Nanobody swaps at the helical surface of a tetratricopeptide repeat protein

The target was a bacterial tetratricopeptide repeat-containing protein, possibly a single domain of it. The binder, a 125-residue nanobody, was modelled against its C-terminal helices and an intervening loop.

Target sequence: MPRIVILEDPLSAREHNNLGVAYEKKGKLELAEKEYRKAIKKDKNWDIPYFNLGNIYFKKKEYRKAEEYYRKAIQLNPKNSDAMNNLSYLLYLQGKIDEAYRLIKRAISIKFKPEYIDTLKEIEEKIYESN

Starting binder sequence: QVQLVESGGGLVQAGGSLRLACIASGRTSRIRAMAWFRQAPGKEREFVAAIRILSGITYYGESVKGRFTISRDNAKNTVYLQMNRLKPEDTAVYFCAALTKASSNLDELSKYGFWGQGTQVTVSS

Co-folded model of the target and the binder:
């Protein structure tokens, strides 16, 4: 029998990322992770799929991996304030209060969101408790 | 346990400027934020501006954004309100308030446990 020629992956980086978001919304974290990794394979310099992988690993409580992906997202886009907020909260949970504080202030300086103020409040209360 | 004293109010013509000061004393290490509220005759007390003491992050009511600036001098336990381009509708008693419990929203009057006596600002047309 002749071999069937199968096209390589026809989806763009953006299309893979959008599919990952849809899977994540349905709670299908393993499928979401797979699609975000395909998005990275298509465009290794785009911050968003790395940020989304960070969120996946945060949900799975694999915090070392979540941190690595958030940091990569920030490296690729130094204005990704959502990644800064999420990394800041992760560092806060780990007791790394000084770095968490610097990061959340950077996030707020870029964009003002209620979620960022919630993170700031938690960090500042830890600072007040130690003083 | 916290006492607040305002100063700097007065009469000014429209388009003019005033600078209010609020000095905190007592157990000031518990203060998370300080704010200015104002109350015109017959109206409810309205949020003007707030500042987080530790971070210095500032908040403004929509009617004063771009005209008023809140700032702090933590060494003097003092918060300032620089009021520029004043309008007759800015006429009010201005109250300093202090918040000692964590809050994400600094514009809610009910969150502030300590209040000054107020200083009158009158803007003539």
């Amino acid at each position: 029998m002749p071999r069937i020629v199968i096209l390589e992956d026809p989806l763009s980086a953006r299309e893979h990322n959008n599919l990952g978001v849809a899977y994540e919304k349905k709670g299908k974290l393993e499928l979401a992770e797979k699609e975000y990794r395909k998005a990275i394979k298509k465009d290794k310099n785009w911050d968003i799929p790395y940020f989304n992988l960070g969120n996946i690993y945060f949900k799975k409580k694999e915090y070392r991996k979540a941190e690595e992906y958030y940091r990569k997202a920030i490296q690729l886009n130094p204005k990704n304030s959502d990644a800064m907020n999420n990394l800041s909260y992760l560092l806060y949970l780990q007791g790394k209060i000084d770095e968490a504080y610097r990061l959340i202030k950077r996030a707020i300086s870029i964009k003002f969101k209620p979620e960022y103020i919630d993170t700031l409040k938690e960090i500042e209360e830890k600072i007040y408790e130690s003083n | 346990q916290v006492q607040l004293v305002e100063s700097g109010g007065g009469l000014v013509q429209a388009g003019g400027s005033l600078r209010l000061a609020c000095i905190a004393s007592g157990r000031t290490s518990r203060i998370r934020a300080m704010a200015w509220f104002r109350q015109a005759p017959g109206k409810e007390r309205e949020f003007v501006a707030a500042i987080r003491i530790l971070s210095g992050i500032t908040y403004y009511g929509e009617s004063v954004k771009g005209r008023f600036t809140i700032s702090r001098d933590n060494a003097k336990n003092t918060v300032y309100l620089q009021m520029n381009r004043l309008k007759p509708e800015d006429t009010a008693v201005y109250f300093c308030a202090a918040l000692t419990k964590a809050s994400s929203n600094l514009d809610e009057l009910s969150k502030y446990g300590f209040w000054g006596q107020g200083t009158q600002v009158t803007v003539s047309s």

All structures were predicted, and each effect came from comparing computed interfaces rather than from measurement. Numbering ran sequentially along each chain, not by an antibody scheme.

In the starting binder's CDR1, the Ile31 backbone hydrogen-bonded to target Tyr128, while Arg32 lay against that ring and formed a salt bridge with target Glu125. CDR2 residues Leu54, Ile57 and Tyr59 covered largely hydrophobic surface, and Ser55 supplied hydrogen bonds. In CDR3, Ala102 and Ser104 met charged target residues. All swaps were in the binder.

Relative to the starting design, Arg52→Ile + Leu99→Met + Leu109→Glu made a much poorer predicted binder. Arg52 in CDR2 had only grazed target Ile117, Leu120 and Glu124, and neither CDR3 leucine had made steady contact. The mutant could not be placed reliably, which those sparse contacts did not explain.

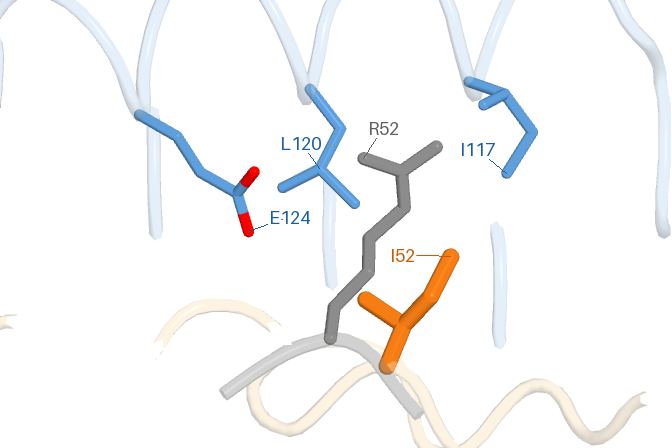
Arg52→Ile is shown with the old side chain in gray, the new in orange, and target Ile117, Leu120 and Glu124 in blue. Here and below, any dashes link polar atoms that lie close in one sampled model; the text goes by what most predictions agree on, which may be fewer bonds.

Introducing Arg52→Ile + Leu109→Glu sharply lowered predicted affinity. Again no dependable pose emerged, so the methionine was not needed for the loss.

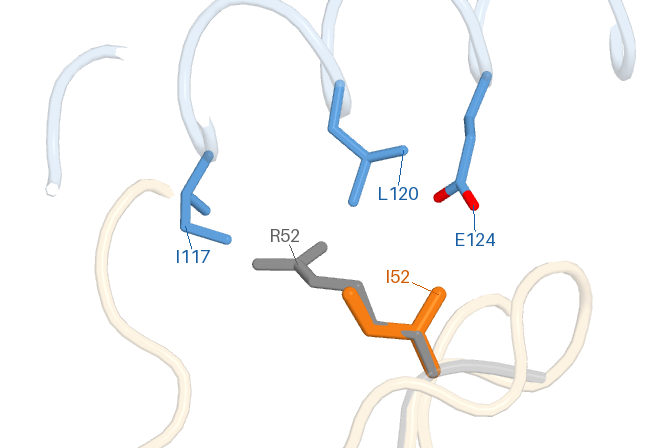
Arg52→Ile is overlaid on the earlier pose beside target Ile117, Leu120 and Glu124.

Predicted binding by the Ala102→Leu + Leu109→Glu mutant resembled that of the starting design, which was retained. Leucine kept the alanine's contacts with target Lys121 and Glu125 and also reached Glu124 and Tyr128. Binder Arg52 gained a salt bridge to target Glu124, but CDR1 lost its salt bridge and backbone hydrogen bond, suggesting that gains and losses cancelled.

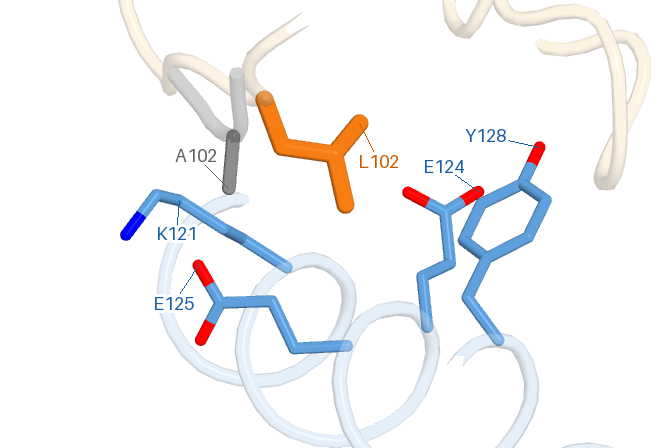
Ala102→Leu is shown with target Lys121, Glu124, Glu125 and Tyr128.

The Arg52→Ile + Leu99→Met mutant was predicted to bind far more loosely than the starting design, and its position was uncertain. All the losses so far shared Arg52→Ile, suggesting that a positive charge near target Glu124 mattered in this background.

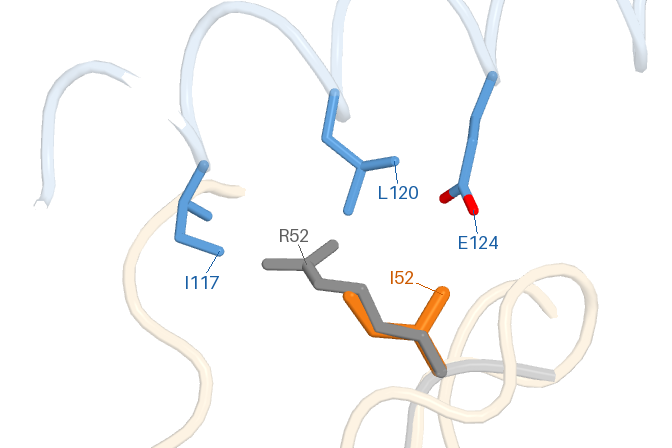
Arg52→Ile is superimposed on the earlier pose near target Ile117, Leu120 and Glu124.

Compared with the starting design, Leu54→Val + Ser104→Asn gave a much weaker computed binder with no settled pose. Leu54 had nestled against target Tyr101, Glu124, Ile127 and Tyr128, and Ser104 had hydrogen-bonded to target Asp118. Valine may have been too short, or asparagine poorly shaped for that bond.

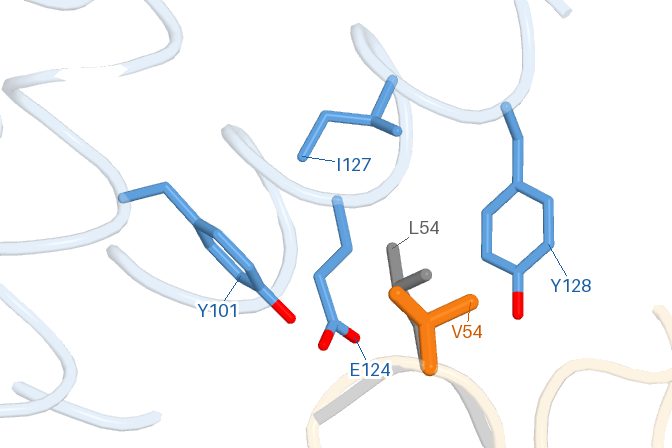
Leu54→Val is overlaid on the earlier pose with target Tyr101, Glu124, Ile127 and Tyr128.

Introducing Ile57→Val + Ser104→Asp greatly reduced expected affinity and left no credible complex. Valine shortened a side chain that had rested on target Ile108 and Leu120, while aspartate put a negative charge near target Asp118. Either could have been responsible.

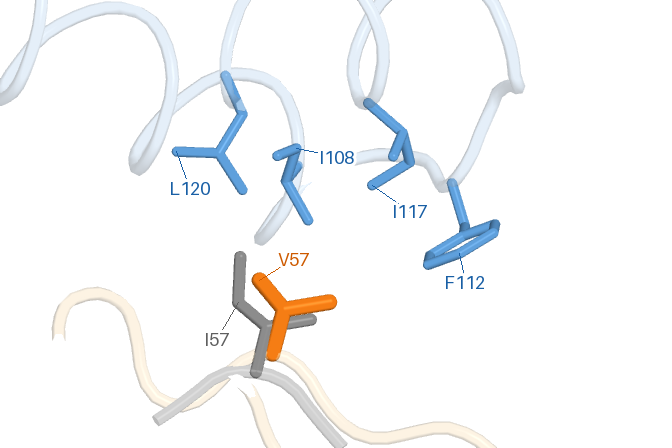
Ile57→Val is shown with target Ile108, Phe112, Ile117 and Leu120.

Modelled binding by the Ser103→Val + Ser104→Thr mutant trailed far behind that of the starting design. Ser103 had only brushed target Lys121. Adjacent β-branched residues might have distorted CDR3 and disturbed its bond to target Asp118, but there was no reliable structure to confirm this.

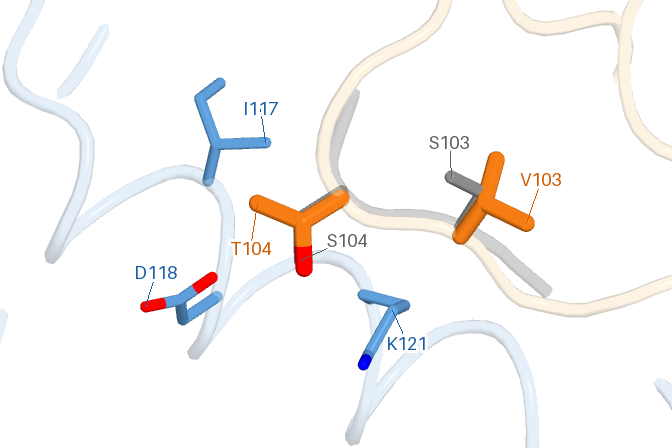
Ser103→Val + Ser104→Thr is overlaid on the earlier pose with target Ile117, Asp118 and Lys121.

The Arg52→Leu + Leu54→Gln + Ser103→Gly mutant was computed to be much looser than the starting design and lacked a clear binding mode. It removed a charge near target Glu124, made a hydrophobic contact residue polar and probably loosened CDR3. These effects could not be separated.

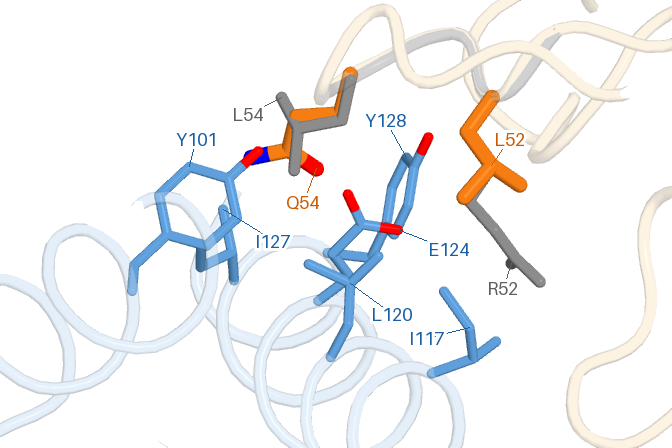
Arg52→Leu + Leu54→Gln is overlaid on the earlier pose near target Tyr101, Leu120, Glu124, Ile127 and Tyr128.

Against the starting design, Ser55→Val + Ala102→Ile + Ser104→Gly made a far poorer predicted binder, with no trustworthy placement. Ser55 had made backbone hydrogen bonds with target Tyr101 and Glu124 and a side-chain bond to Glu124. Losing both serine hydroxyls plausibly cost bonds to target acids, although the branched isoleucine could also have interfered.

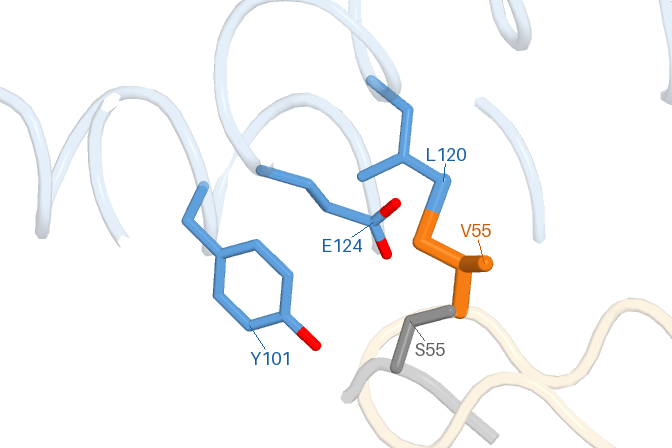
Ser55→Val is shown with target Tyr101, Leu120 and Glu124.

Introducing Leu99→Met + Glu108→Lys raised predicted affinity, and this mutant became the best design so far. Neither CDR3 position contacted the target steadily before or after. Binder Arg52 gained a salt bridge with target Glu124, and binder Arg32 packed against target Glu125, while backbone bonds to target Tyr101 and Tyr128 were lost. The benefit was presumably indirect, through loop shape or a more positive charge facing an acidic helix.

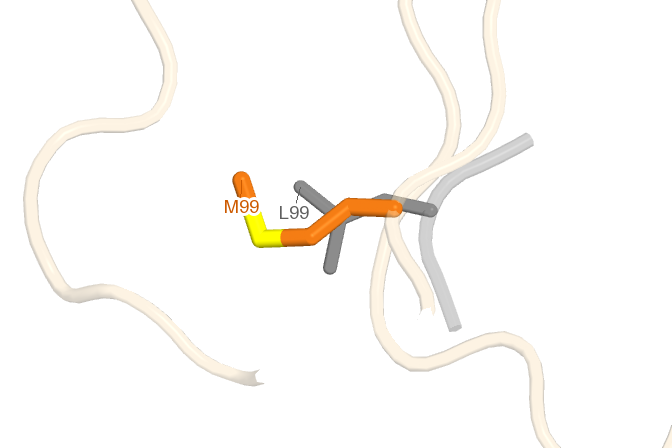
Leu99→Met is shown with no target residue near enough to draw.

Computed binding by the Arg52→Ile + Ala102→Leu + Leu109→Glu mutant surpassed that of the best design so far, and all three swaps were kept. Position 52 traded its salt bridge for hydrophobic packing against target Leu120. Leu102 touched target Lys121 but no longer Glu125, and binder Ser104 exchanged its bond to target Asp118 for contact with Pro114. Only binder Lys108 and Leu102 distinguished this sequence from the first mutant, so one or both apparently allowed the isoleucine to be accommodated.

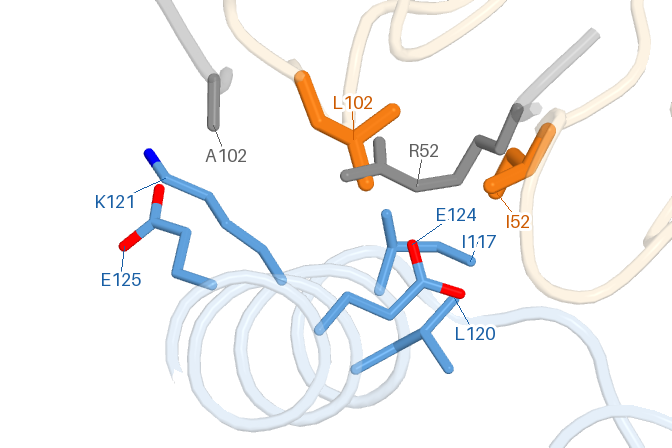
Arg52→Ile + Ala102→Leu is shown with target Ile117, Leu120, Lys121, Glu124 and Glu125.

The Arg32→Trp + Ser103→Val mutant was expected to bind much more loosely than the new best design, and its pose was unresolved. Arg32 had lain against target Tyr128, whereas Ser103 had scarcely reached target Ile117. A rigid indole may have fitted poorly in place of the flexible arginine, though the valine had also appeared in an earlier loss.

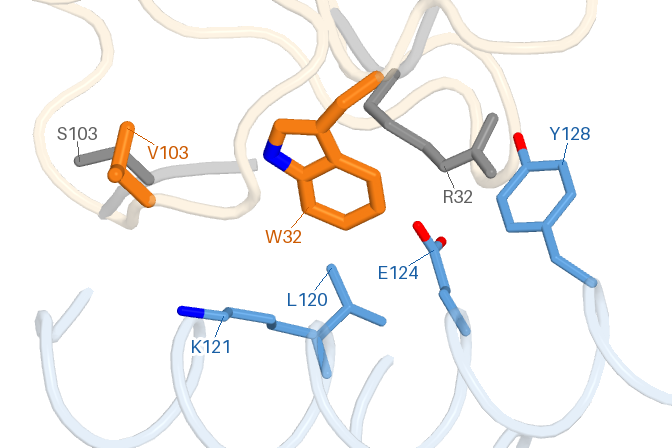
Arg32→Trp + Ser103→Val is overlaid on the earlier pose with target Leu120, Lys121, Glu124 and Tyr128.

Relative to the best design so far, Arg32→Trp + Thr58→Phe + Leu106→Val produced a much poorer modelled binder without a convincing pose. Leu106 in CDR3 had leaned on target Phe112, which Thr58 in CDR2 had only skimmed. The recurring tryptophan was a likely contributor, but altered packing around that phenylalanine could not be excluded.

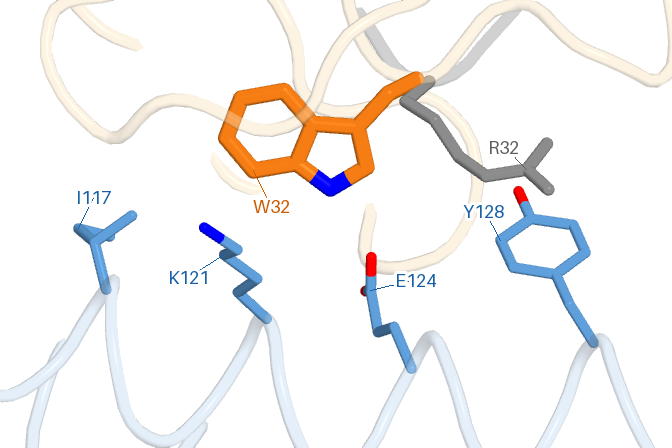
Arg32→Trp is overlaid on the earlier pose with target Ile117, Lys121, Glu124 and Tyr128.

Introducing Ser55→Val + Leu102→Ala steeply lowered computed affinity and left the complex ill defined. Valine could not reproduce the serine's side-chain bond to target Glu124, and alanine offered less surface to target Lys121. The reversion may also have withdrawn support for binder Ile52.

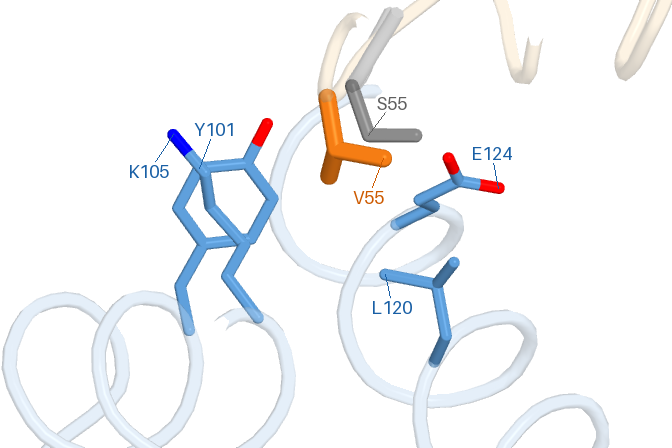
Ser55→Val is shown with target Tyr101, Lys105, Leu120 and Glu124.

Predicted binding by the Ser104→Trp + Leu106→Phe mutant exceeded that of the best design so far, and both swaps were carried forward. Tryptophan kept the serine's contacts with target Pro114 and Ile117 and added Phe112, while binder position 106 moved from target Phe112 to Ile117. Together the rings probably covered this hydrophobic patch more fully, outweighing the loss of binder Ser55's side-chain bond and binder Ile57's contact with target Leu120.

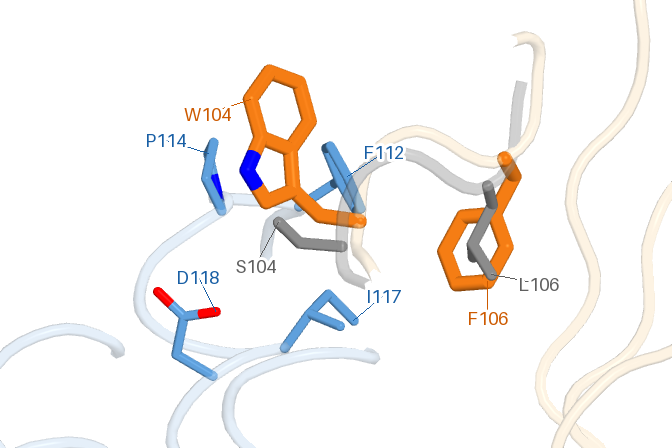
Ser104→Trp + Leu106→Phe is shown with target Phe112, Pro114, Ile117 and Asp118.

The Ser29→Ile + Ser55→Met + Trp104→Met mutant was predicted to be far looser than that design and could not be positioned with confidence. Ser29 in CDR1 had been marginal to target Tyr128. Methionine may have crowded the backbone bond between binder position 55 and target Glu124, or been too slender to replace the tryptophan.

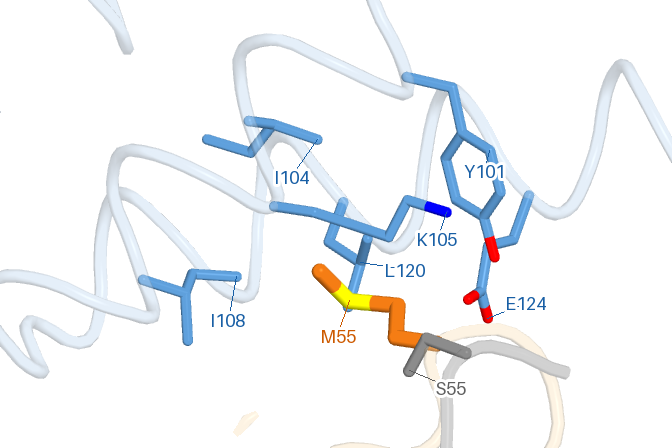
Ser55→Met is overlaid on the earlier pose near target Tyr101, Ile104, Lys105, Ile108, Leu120 and Glu124.

Compared with the best design so far, Arg32→Gly + Ser55→Asn made a much weaker predicted binder of uncertain orientation. Glycine removed the side chain that had paired with target Glu125 and rested on Tyr128. Asparagine, although polar, may have been too large for the serine's place beside target Glu124.

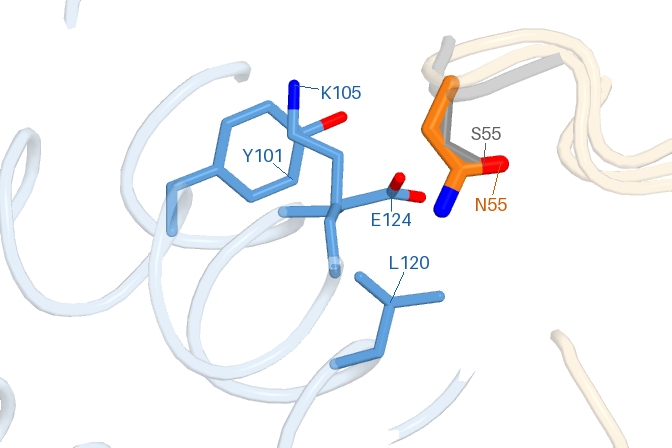
Ser55→Asn is overlaid on the earlier pose with target Tyr101, Lys105, Leu120 and Glu124.

Introducing Arg32→Phe + Ile52→Tyr greatly lowered modelled affinity, and no reliable pose remained. Phenylalanine could not keep the salt bridge to target Glu125. Ile52 had made only glancing contact with target Ile117, Leu120 and Glu124, but a tyrosine might still have crowded that space.

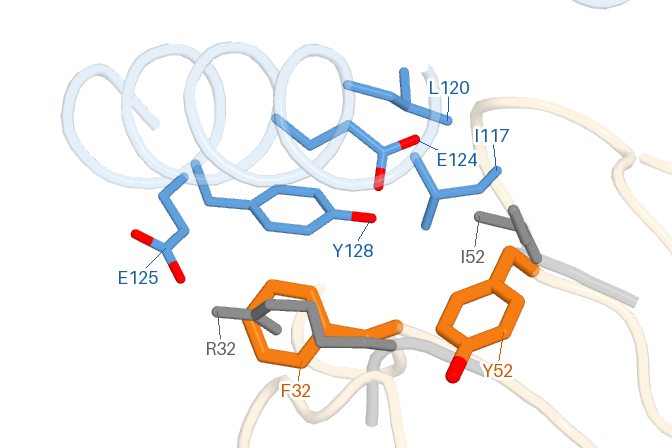
Arg32→Phe + Ile52→Tyr is shown with target Ile117, Leu120, Glu124, Glu125 and Tyr128.

The best design overall carried Arg52→Ile + Leu99→Met + Ala102→Leu + Ser104→Trp + Leu106→Phe + Glu108→Lys + Leu109→Glu. It was predicted to bind far better than the start, with a confidently modelled interface.

Final binder sequence: QVQLVESGGGLVQAGGSLRLACIASGRTSRIRAMAWFRQAPGKEREFVAAIIILSGITYYGESVKGRFTISRDNAKNTVYLQMNRLKPEDTAVYFCAAMTKLSWNFDKESKYGFWGQGTQVTVSS

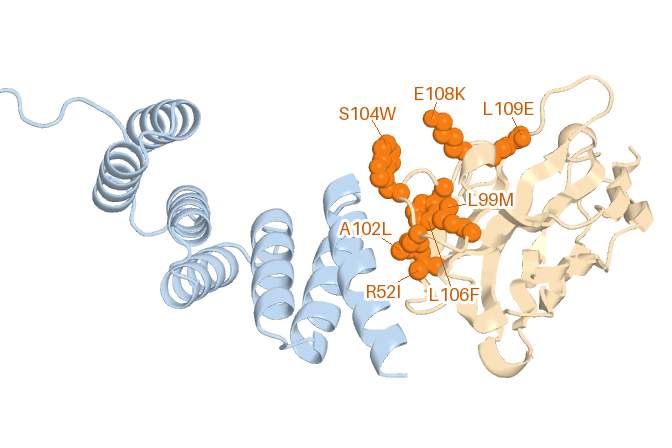
The final complex is shown with the target in pale blue, the binder in pale orange and side chains that differ from the start as orange spheres.

Overall, the predictions favored broad hydrophobic coverage with a few polar anchors. In CDR2, this meant aliphatic Leu54 against target Tyr101, Ile127 and Tyr128, Ile57 against target Ile108, and aromatic Tyr59, which was never varied, against target Phe112. In CDR3, they favored the aromatic pair Trp104 and Phe106 over the patch formed by target Phe112, Pro114 and Ile117, with Leu102 against target Ile117 and Lys121. Binder Lys101 also lay against target Lys121 despite their like charges. The polar anchors were a positive Arg32 facing target Glu125 and Tyr128, and a small Ser55 with a backbone bond to target Glu124. Binder Met99 and Lys108 helped as a pair without steady contact.

The predictions disfavored replacing binder Arg32, enlarging Ser55, shortening Leu54 or Ile57, and introducing Ile52 without the accompanying CDR3 swaps. Mutants that altered binder Ser103, or put anything tested other than serine or tryptophan at position 104, also fared poorly. Each of these cautions rested on combined swaps and remained an inference for the individual position.